User: The target is 3-hydroxymyristoyl/3-hydroxydecanoyl-(acyl carrier protein) dehydratase from Flavobacteriaceae.

Target sequence: MLMVTKIIDLNKETVTTEFKVTEDCIFVKDNNFTESGIIENAAQSCSAIVGQDFFAADDLEGEGNSVIGFISGIKRANIFLLPRTGDTLTTKAKLLSNYSSGNFSICTMECKIYTEKELVADCILNFLIQEV

Starting minibinder: ETYREIFTLDGLRFLIRYTPYGAIAVPIDYEEDENILAVYVRIDPETKRILSVLIITKDGKEIVTDEVHTAEELKEFLRKHGVTFDFDR

Every complex discussed here is a computed model, so the binding outcomes are predictions rather than measurements. What does I6Y do to the starting design?

Model: Predicted binding is much weaker. Ile6, on the binder's first strand, rests against the target's helical residues Glu35, Ser36 and Ile39, and its backbone hydrogen-bonds to Ser36. With tyrosine, the binder cannot be placed reliably, perhaps because the ring is too large to lie against that helix. The starting design remains the template, the best design so far and the base for new substitutions.

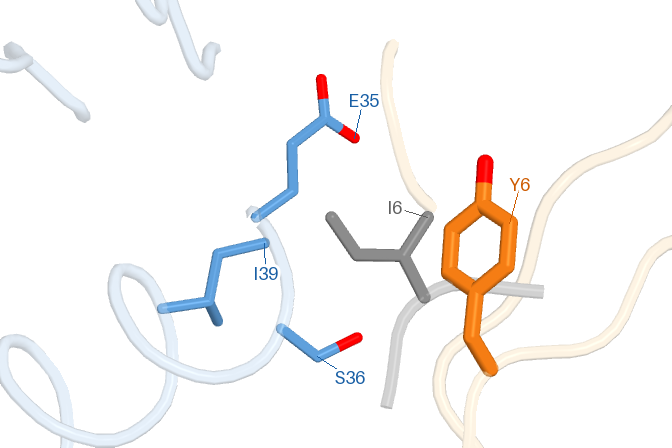
I6Y is shown with the old side chain in gray, the new one in orange, and target residues Glu35, Ser36 and Ile39 in blue. The close-ups each come from a single predicted structure, whose polar contacts are dashed; some don't hold up in repeat predictions, and the text doesn't count them.

User: What about E5N, A38L and Y40H together?

Model: The calculation strongly disfavors them. In the template, Glu5 only grazes target Ser36, while on the fifth strand Tyr40 lies against target Ser72 and Leu128, which Ala38 just brushes. The new design has no dependable bound arrangement, and the loss cannot be assigned to any one substitution. None is kept.

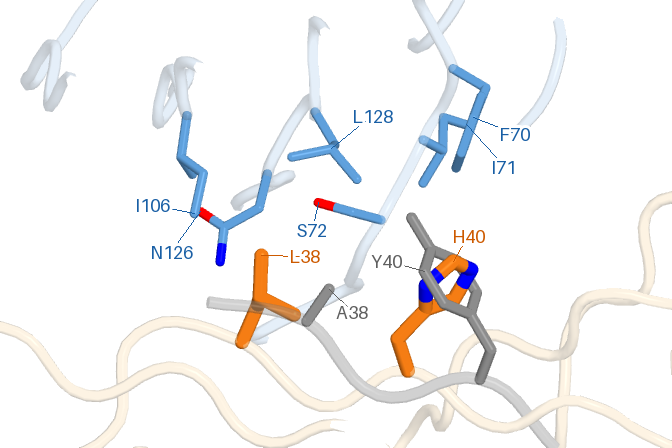
Y40H and A38L appear with target Phe70, Ile71, Ser72, Ile106, Asn126 and Leu128.

User: And I6S, D29T and Y30H?

Model: This set is expected to hurt badly and is dropped. Besides changing the helix contact at binder position 6, it alters a segment that pairs with a target strand: binder Asp29 and Tyr30 form backbone hydrogen bonds with target Ile74 and Lys75, respectively. The new complex is too uncertain to show which interactions give way.

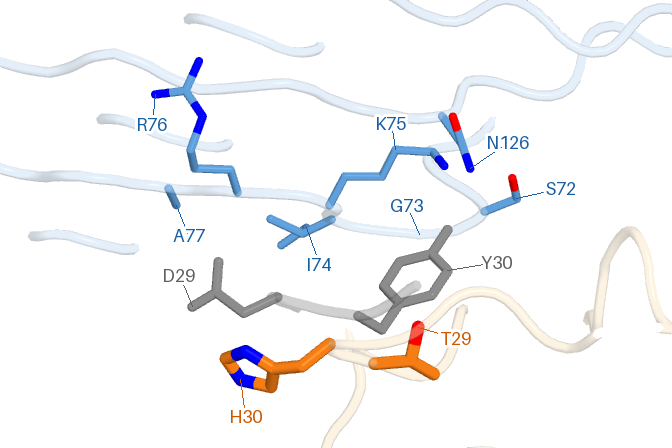
Y30H and D29T are drawn beside target Ser72 through Ala77 and Asn126.

User: How does I28F fare?

Model: Predicted affinity is essentially unchanged. Ile28, in a binder loop, touches target Ile74, and phenylalanine reaches Ile39 and Ala77 as well. However, binder Asp29 loses its hydrogen bond to the backbone of target Ala77, which may cancel the added packing. The template keeps Ile28.

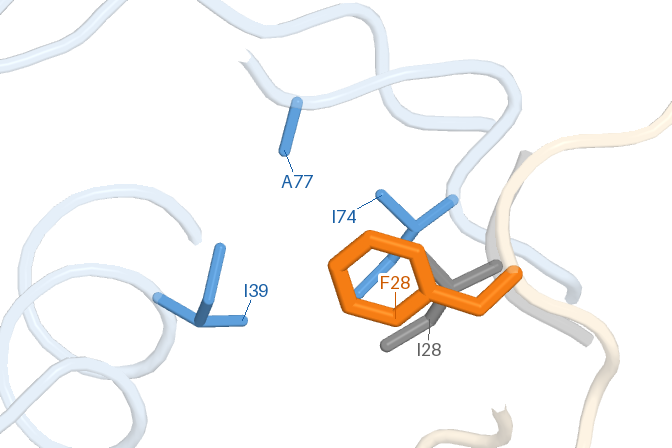
I28F is shown with target Ile39, Ile74 and Ala77.

User: What happens with L37T?

Model: Predicted affinity decreases sharply. Leu37, on the binder's fifth strand, sits against a hydrophobic patch of target Phe104, Ile106 and Leu128. The threonine design has no well-defined position on the target, plausibly because a shorter, more polar side chain covers that patch poorly. Leu37 stays.

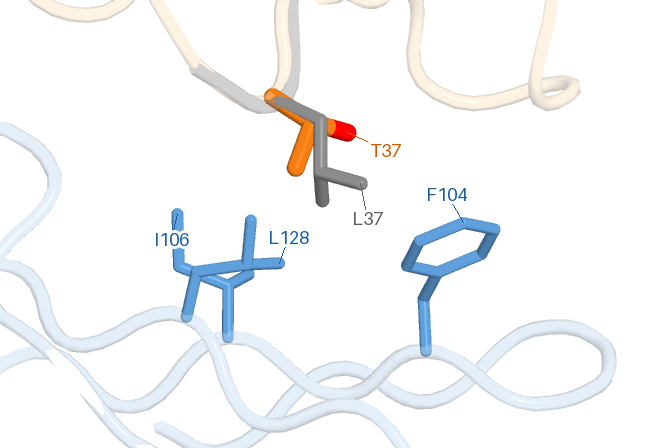
L37T is overlaid on the template's pose beside target Phe104, Ile106 and Leu128.

User: What do R13N, D29E and E31W do together?

Model: They make predicted binding far weaker, and the template is unchanged. Binder Arg13 and Glu31 form salt bridges with target Glu35 and Arg76, respectively, while binder Asp29 hydrogen-bonds to the target backbone at Ile74 and Ala77. Removing both charge pairs is a plausible cause, but there is no trustworthy model of the new complex and no substitution is isolated.

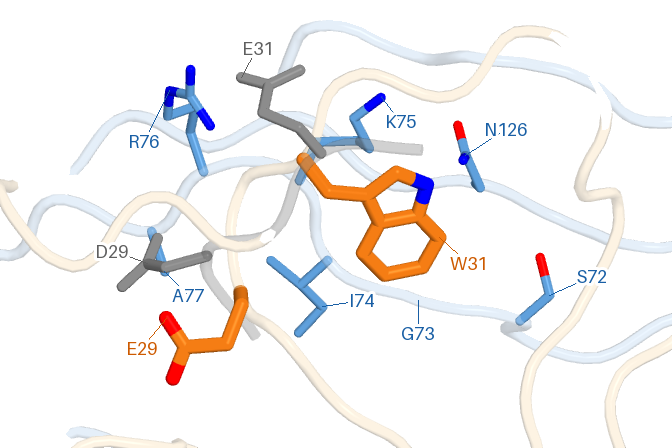
E31W and D29E are overlaid on the template's pose near target Ser72 through Ala77 and Asn126.

User: What about L15W?

Model: Predicted binding is stronger. Leu15, on the binder's second strand, contacts target Ile39, Ile71 and Ile74. Tryptophan keeps those contacts and extends to Ser36 and Glu40 on the target helix. Its broad ring probably fills the space between helix and strand more completely. This design becomes the template.

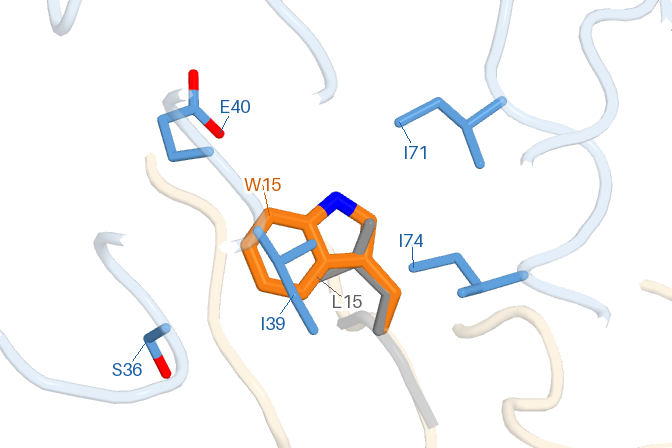
L15W appears among target Ser36, Ile39, Glu40, Ile71 and Ile74.

User: And W15V?

Model: It is heavily disfavored by the calculation, which finds no convincing placement for the binder. Valine is hydrophobic but probably too short to span the target surface from Ser36 and Glu40 to Ile71 and Ile74 as tryptophan does. The template keeps Trp15.

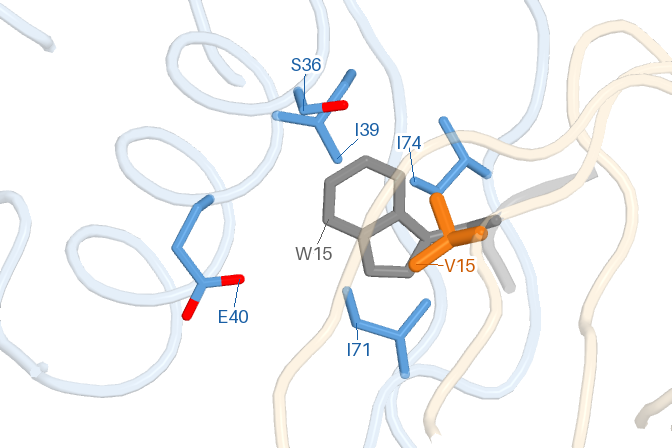
W15V is drawn with target Ser36, Ile39, Glu40, Ile71 and Ile74.

User: How does I6N compare with the template?

Model: Predicted affinity decreases greatly, and the bound arrangement becomes uncertain. Asparagine is close to isoleucine in size, but its polar amide is probably a poor partner for target Ile39 and the nonpolar part of Glu35. Together with I6Y, this suggests that both size and hydrophobicity matter here. The binder retains Ile6.

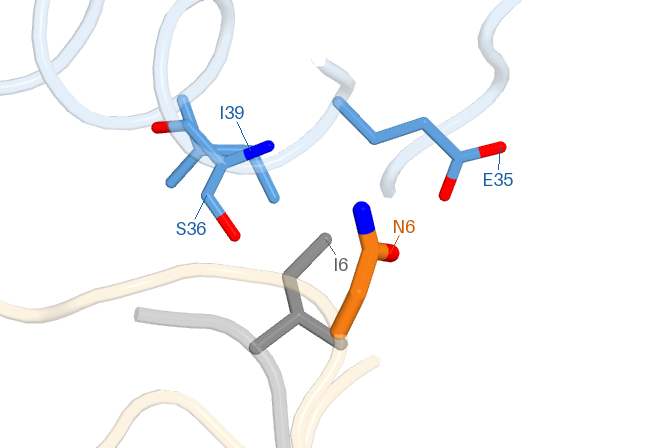
I6N is overlaid on the template's pose with target Glu35, Ser36 and Ile39.

User: What does A38I do?

Model: It is expected to hurt severely. Binder Ala38 makes only glancing contact with target Ser72, yet isoleucine leaves no reliable complex. A light contact need not mean spare room, and the branched side chain may crowd the target strand. Ala38 stays.

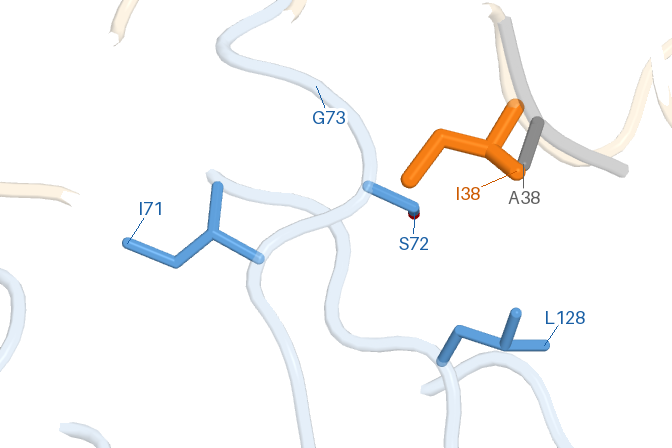
A38I is overlaid on the template's pose near target Ile71, Ser72, Gly73 and Leu128.

User: What about R4F, W15L and Y40L?

Model: Predicted binding is weaker, so none is carried forward. Binder Phe4 trades arginine's salt bridge with target Glu40 for packing against Phe27, Ser36 and Glu40. Binder Leu15 no longer reaches target Ser36 or Glu40, and Leu40 lacks tyrosine's steady contact with target Ser72. Elsewhere, binder Tyr3 loses target Ile26 and Phe27, and binder Ile6 stops packing against Ser36. The substitutions' separate effects cannot be read from this design.

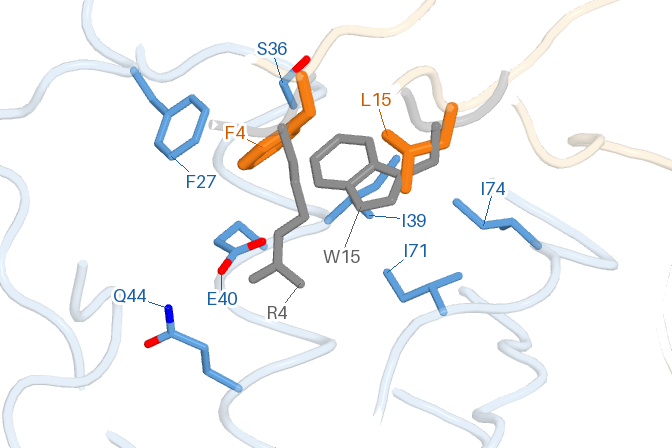
W15L and R4F are shown with target Phe27, Ser36, Ile39, Glu40, Gln44, Ile71 and Ile74.

User: And I6L?

Model: Predicted binding is about the same. Leucine preserves the contact with target Glu35 and the backbone hydrogen bond to Ser36, but gives up packing against Ser36 and Ile39. Binder Arg17 gains contact with target Phe70, while binder Tyr3 loses target Ile26 and binder Arg13 loses its salt bridge to Glu35. A similar aliphatic side chain seems tolerable where tyrosine and asparagine are not. The template keeps Ile6.

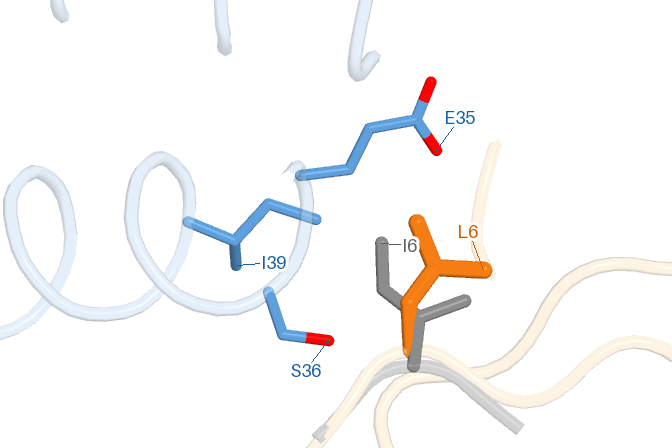
I6L appears beside target Glu35, Ser36 and Ile39.

User: How does K58M fare?

Model: Predicted affinity increases. Lys58, in a binder loop, leans on target Tyr99 and makes a backbone hydrogen bond to Ser101. Methionine loses that bond but keeps Tyr99 and adds target Ile106. A flexible, uncharged side chain may suit this largely nonpolar surface better. This design, carrying Trp15 and Met58, is the new template.

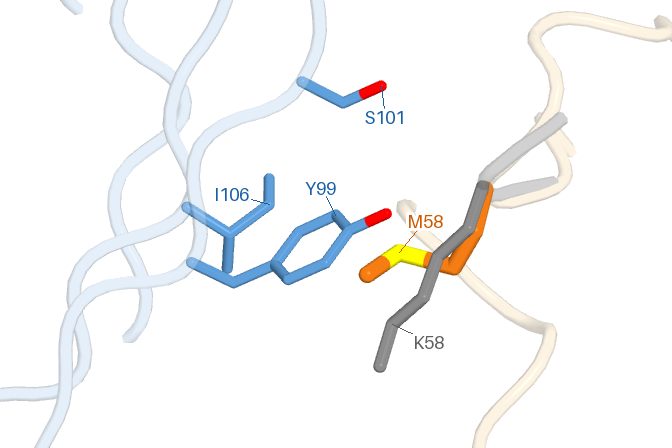
K58M is shown with target Tyr99, Ser101 and Ile106.

User: What happens with E5L, R13A and L37W?

Model: The calculation strongly disfavors the combination and gives no clear binding geometry. Binder Glu5 has little contact to lose, but R13A removes the partner for target Glu35, and tryptophan may be too bulky where binder Leu37 meets target Phe104, Ile106 and Leu128. Any of them could contribute, and the template stands.

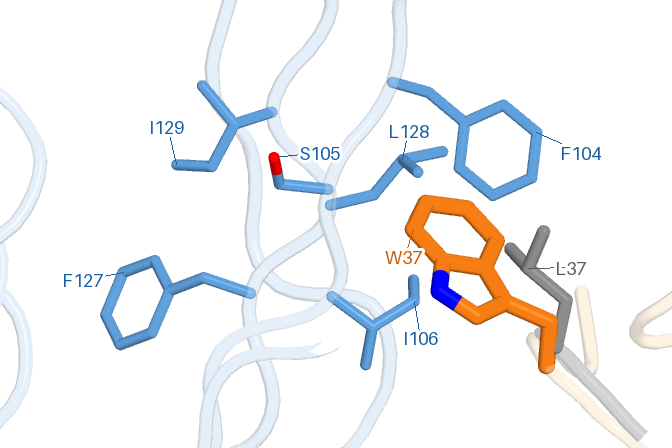
L37W is overlaid on the template's pose beside target Phe104 through Ile106 and Phe127 through Ile129.

User: What about Y30G?

Model: Predicted binding is much weaker. Tyr30, on the binder's fourth strand, lies across target Gly73, Ile74 and Lys75 and pairs with the Lys75 backbone. With glycine, the model cannot settle on a complex. Losing the ring removes packing surface, and the added flexibility may loosen the strand pairing. Tyr30 is retained.

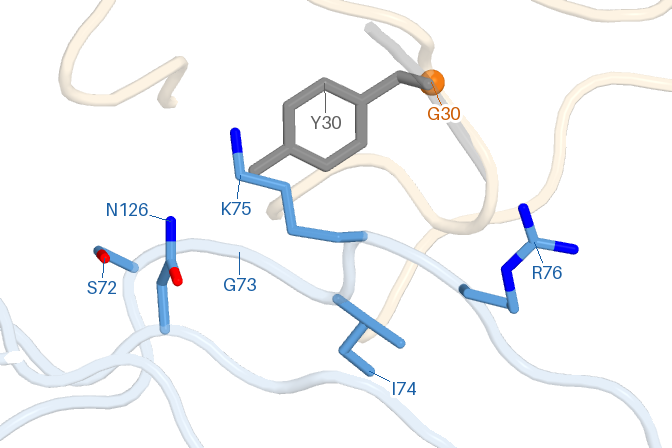
Y30G is drawn with target Ser72 through Arg76 and Asn126.

User: What does W15L do on its own?

Model: Predicted affinity decreases steeply. Leucine still touches target Ile39, Ile71 and Ile74 but misses Ser36 and Glu40, and binder Tyr3 again loses target Ile26 and Phe27. This supports the idea that tryptophan's reach matters, perhaps also for seating the binder's first strand. The template keeps Trp15.

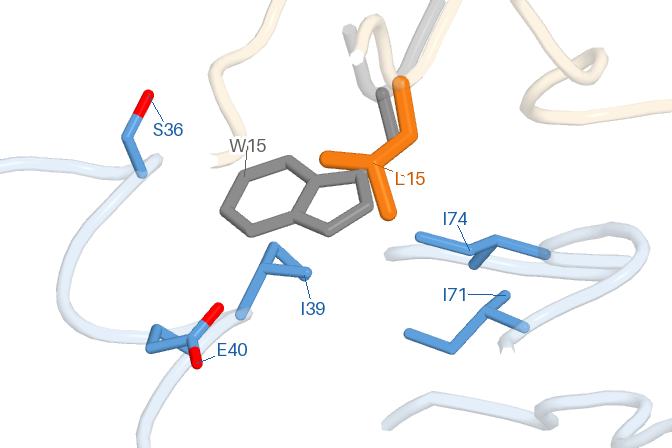
W15L is shown among target Ser36, Ile39, Glu40, Ile71 and Ile74.

User: And D86I?

Model: It is expected to make little difference. Asp86, in a binder loop, only skims target Lys75 and Arg76, whereas isoleucine rests against Arg76. The new packing may simply offset the loss of a negative charge near those basic residues. The template is unchanged.

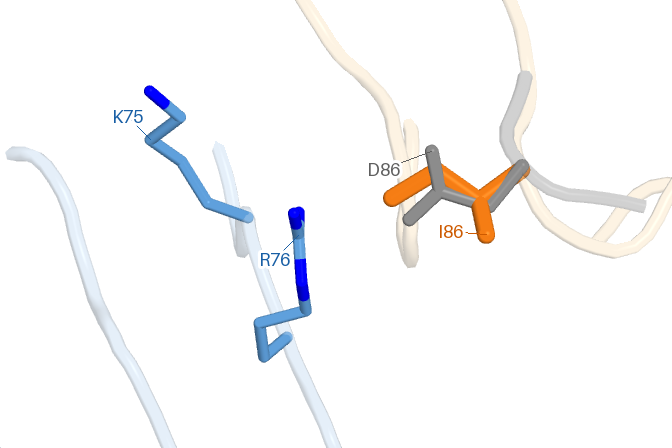
D86I appears with target Lys75 and Arg76.

User: What about E5D, Y40F and D86I together?

Model: This design is favored by the calculation and becomes the template. Binder Asp5 hydrogen-bonds to target Ser36, which Glu5 hardly reaches. Binder Phe40 keeps tyrosine's contacts with target Phe70 and Ser72, and binder Ile86 meets target Arg76. Meanwhile, binder Tyr3 loses target Ile26 and Phe27, and binder Met58 loses target Ile106, so the contacts only partly explain the gain. Because D86I alone is neutral, E5D, Y40F or the combination is probably responsible.

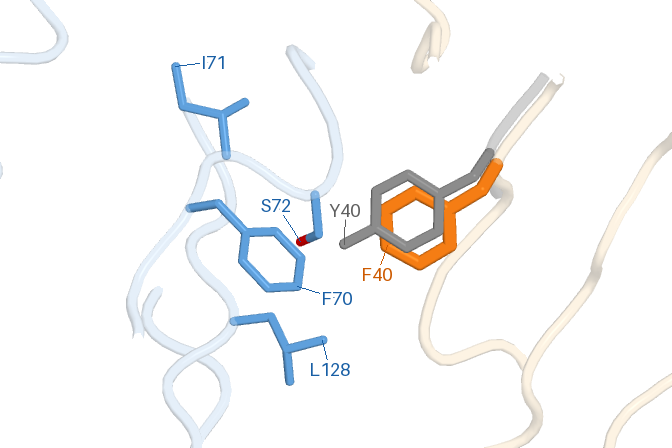
Y40F is drawn beside target Phe70, Ile71, Ser72 and Leu128.

User: Which design is best overall?

Model: The current template is best, with far stronger predicted binding than the starting design. It carries E5D, L15W, Y40F, K58M and D86I.

Final sequence: ETYRDIFTLDGLRFWIRYTPYGAIAVPIDYEEDENILAVFVRIDPETKRILSVLIITMDGKEIVTDEVHTAEELKEFLRKHGVTFIFDR

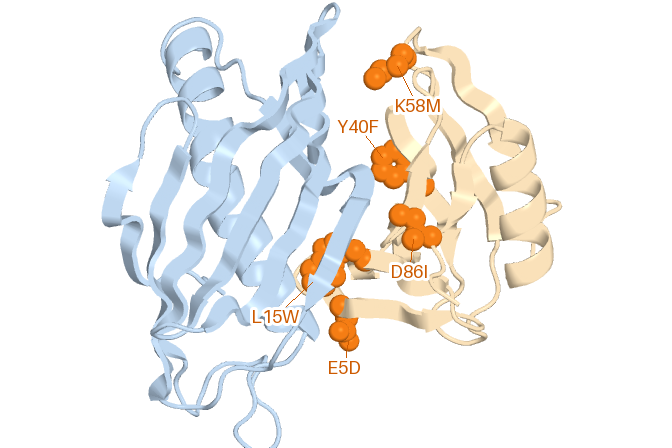
The whole final complex shows the target in pale blue and the binder in pale orange, with side chains that differ from the start as orange spheres.

User: What does this target want from a binder?

Model: The predictions favor backbone pairing with the target strand at Ile74 and Lys75, supplied by binder Pro27, Asp29 and Tyr30, with closely fitted hydrophobic side chains around it. The clearest preference is for tryptophan at binder position 15, spanning the target's helix and strand. The models also favor isoleucine or leucine at binder position 6 against the helix, tyrosine over glycine at 30, leucine at 37 on the patch around target Phe104, and methionine over lysine at 58 beside target Tyr99.

The favored design keeps complementary charges, pairing binder Arg4, Arg13, Glu31 and Glu32 with target Glu40, Glu35, Arg76 and Lys75, respectively, although none of these is changed alone. Binder Asp5, Phe40 and Ile86 are favored only as a group.

In the binder, the predictions argue against shrinking position 15, putting a polar or bulky aromatic residue at 6, removing the side chain at 30, using a short polar residue at 37, or replacing Ala38 with a bulky branched one. Extra contact alone, as at positions 28 and 86, is not enough to increase predicted affinity.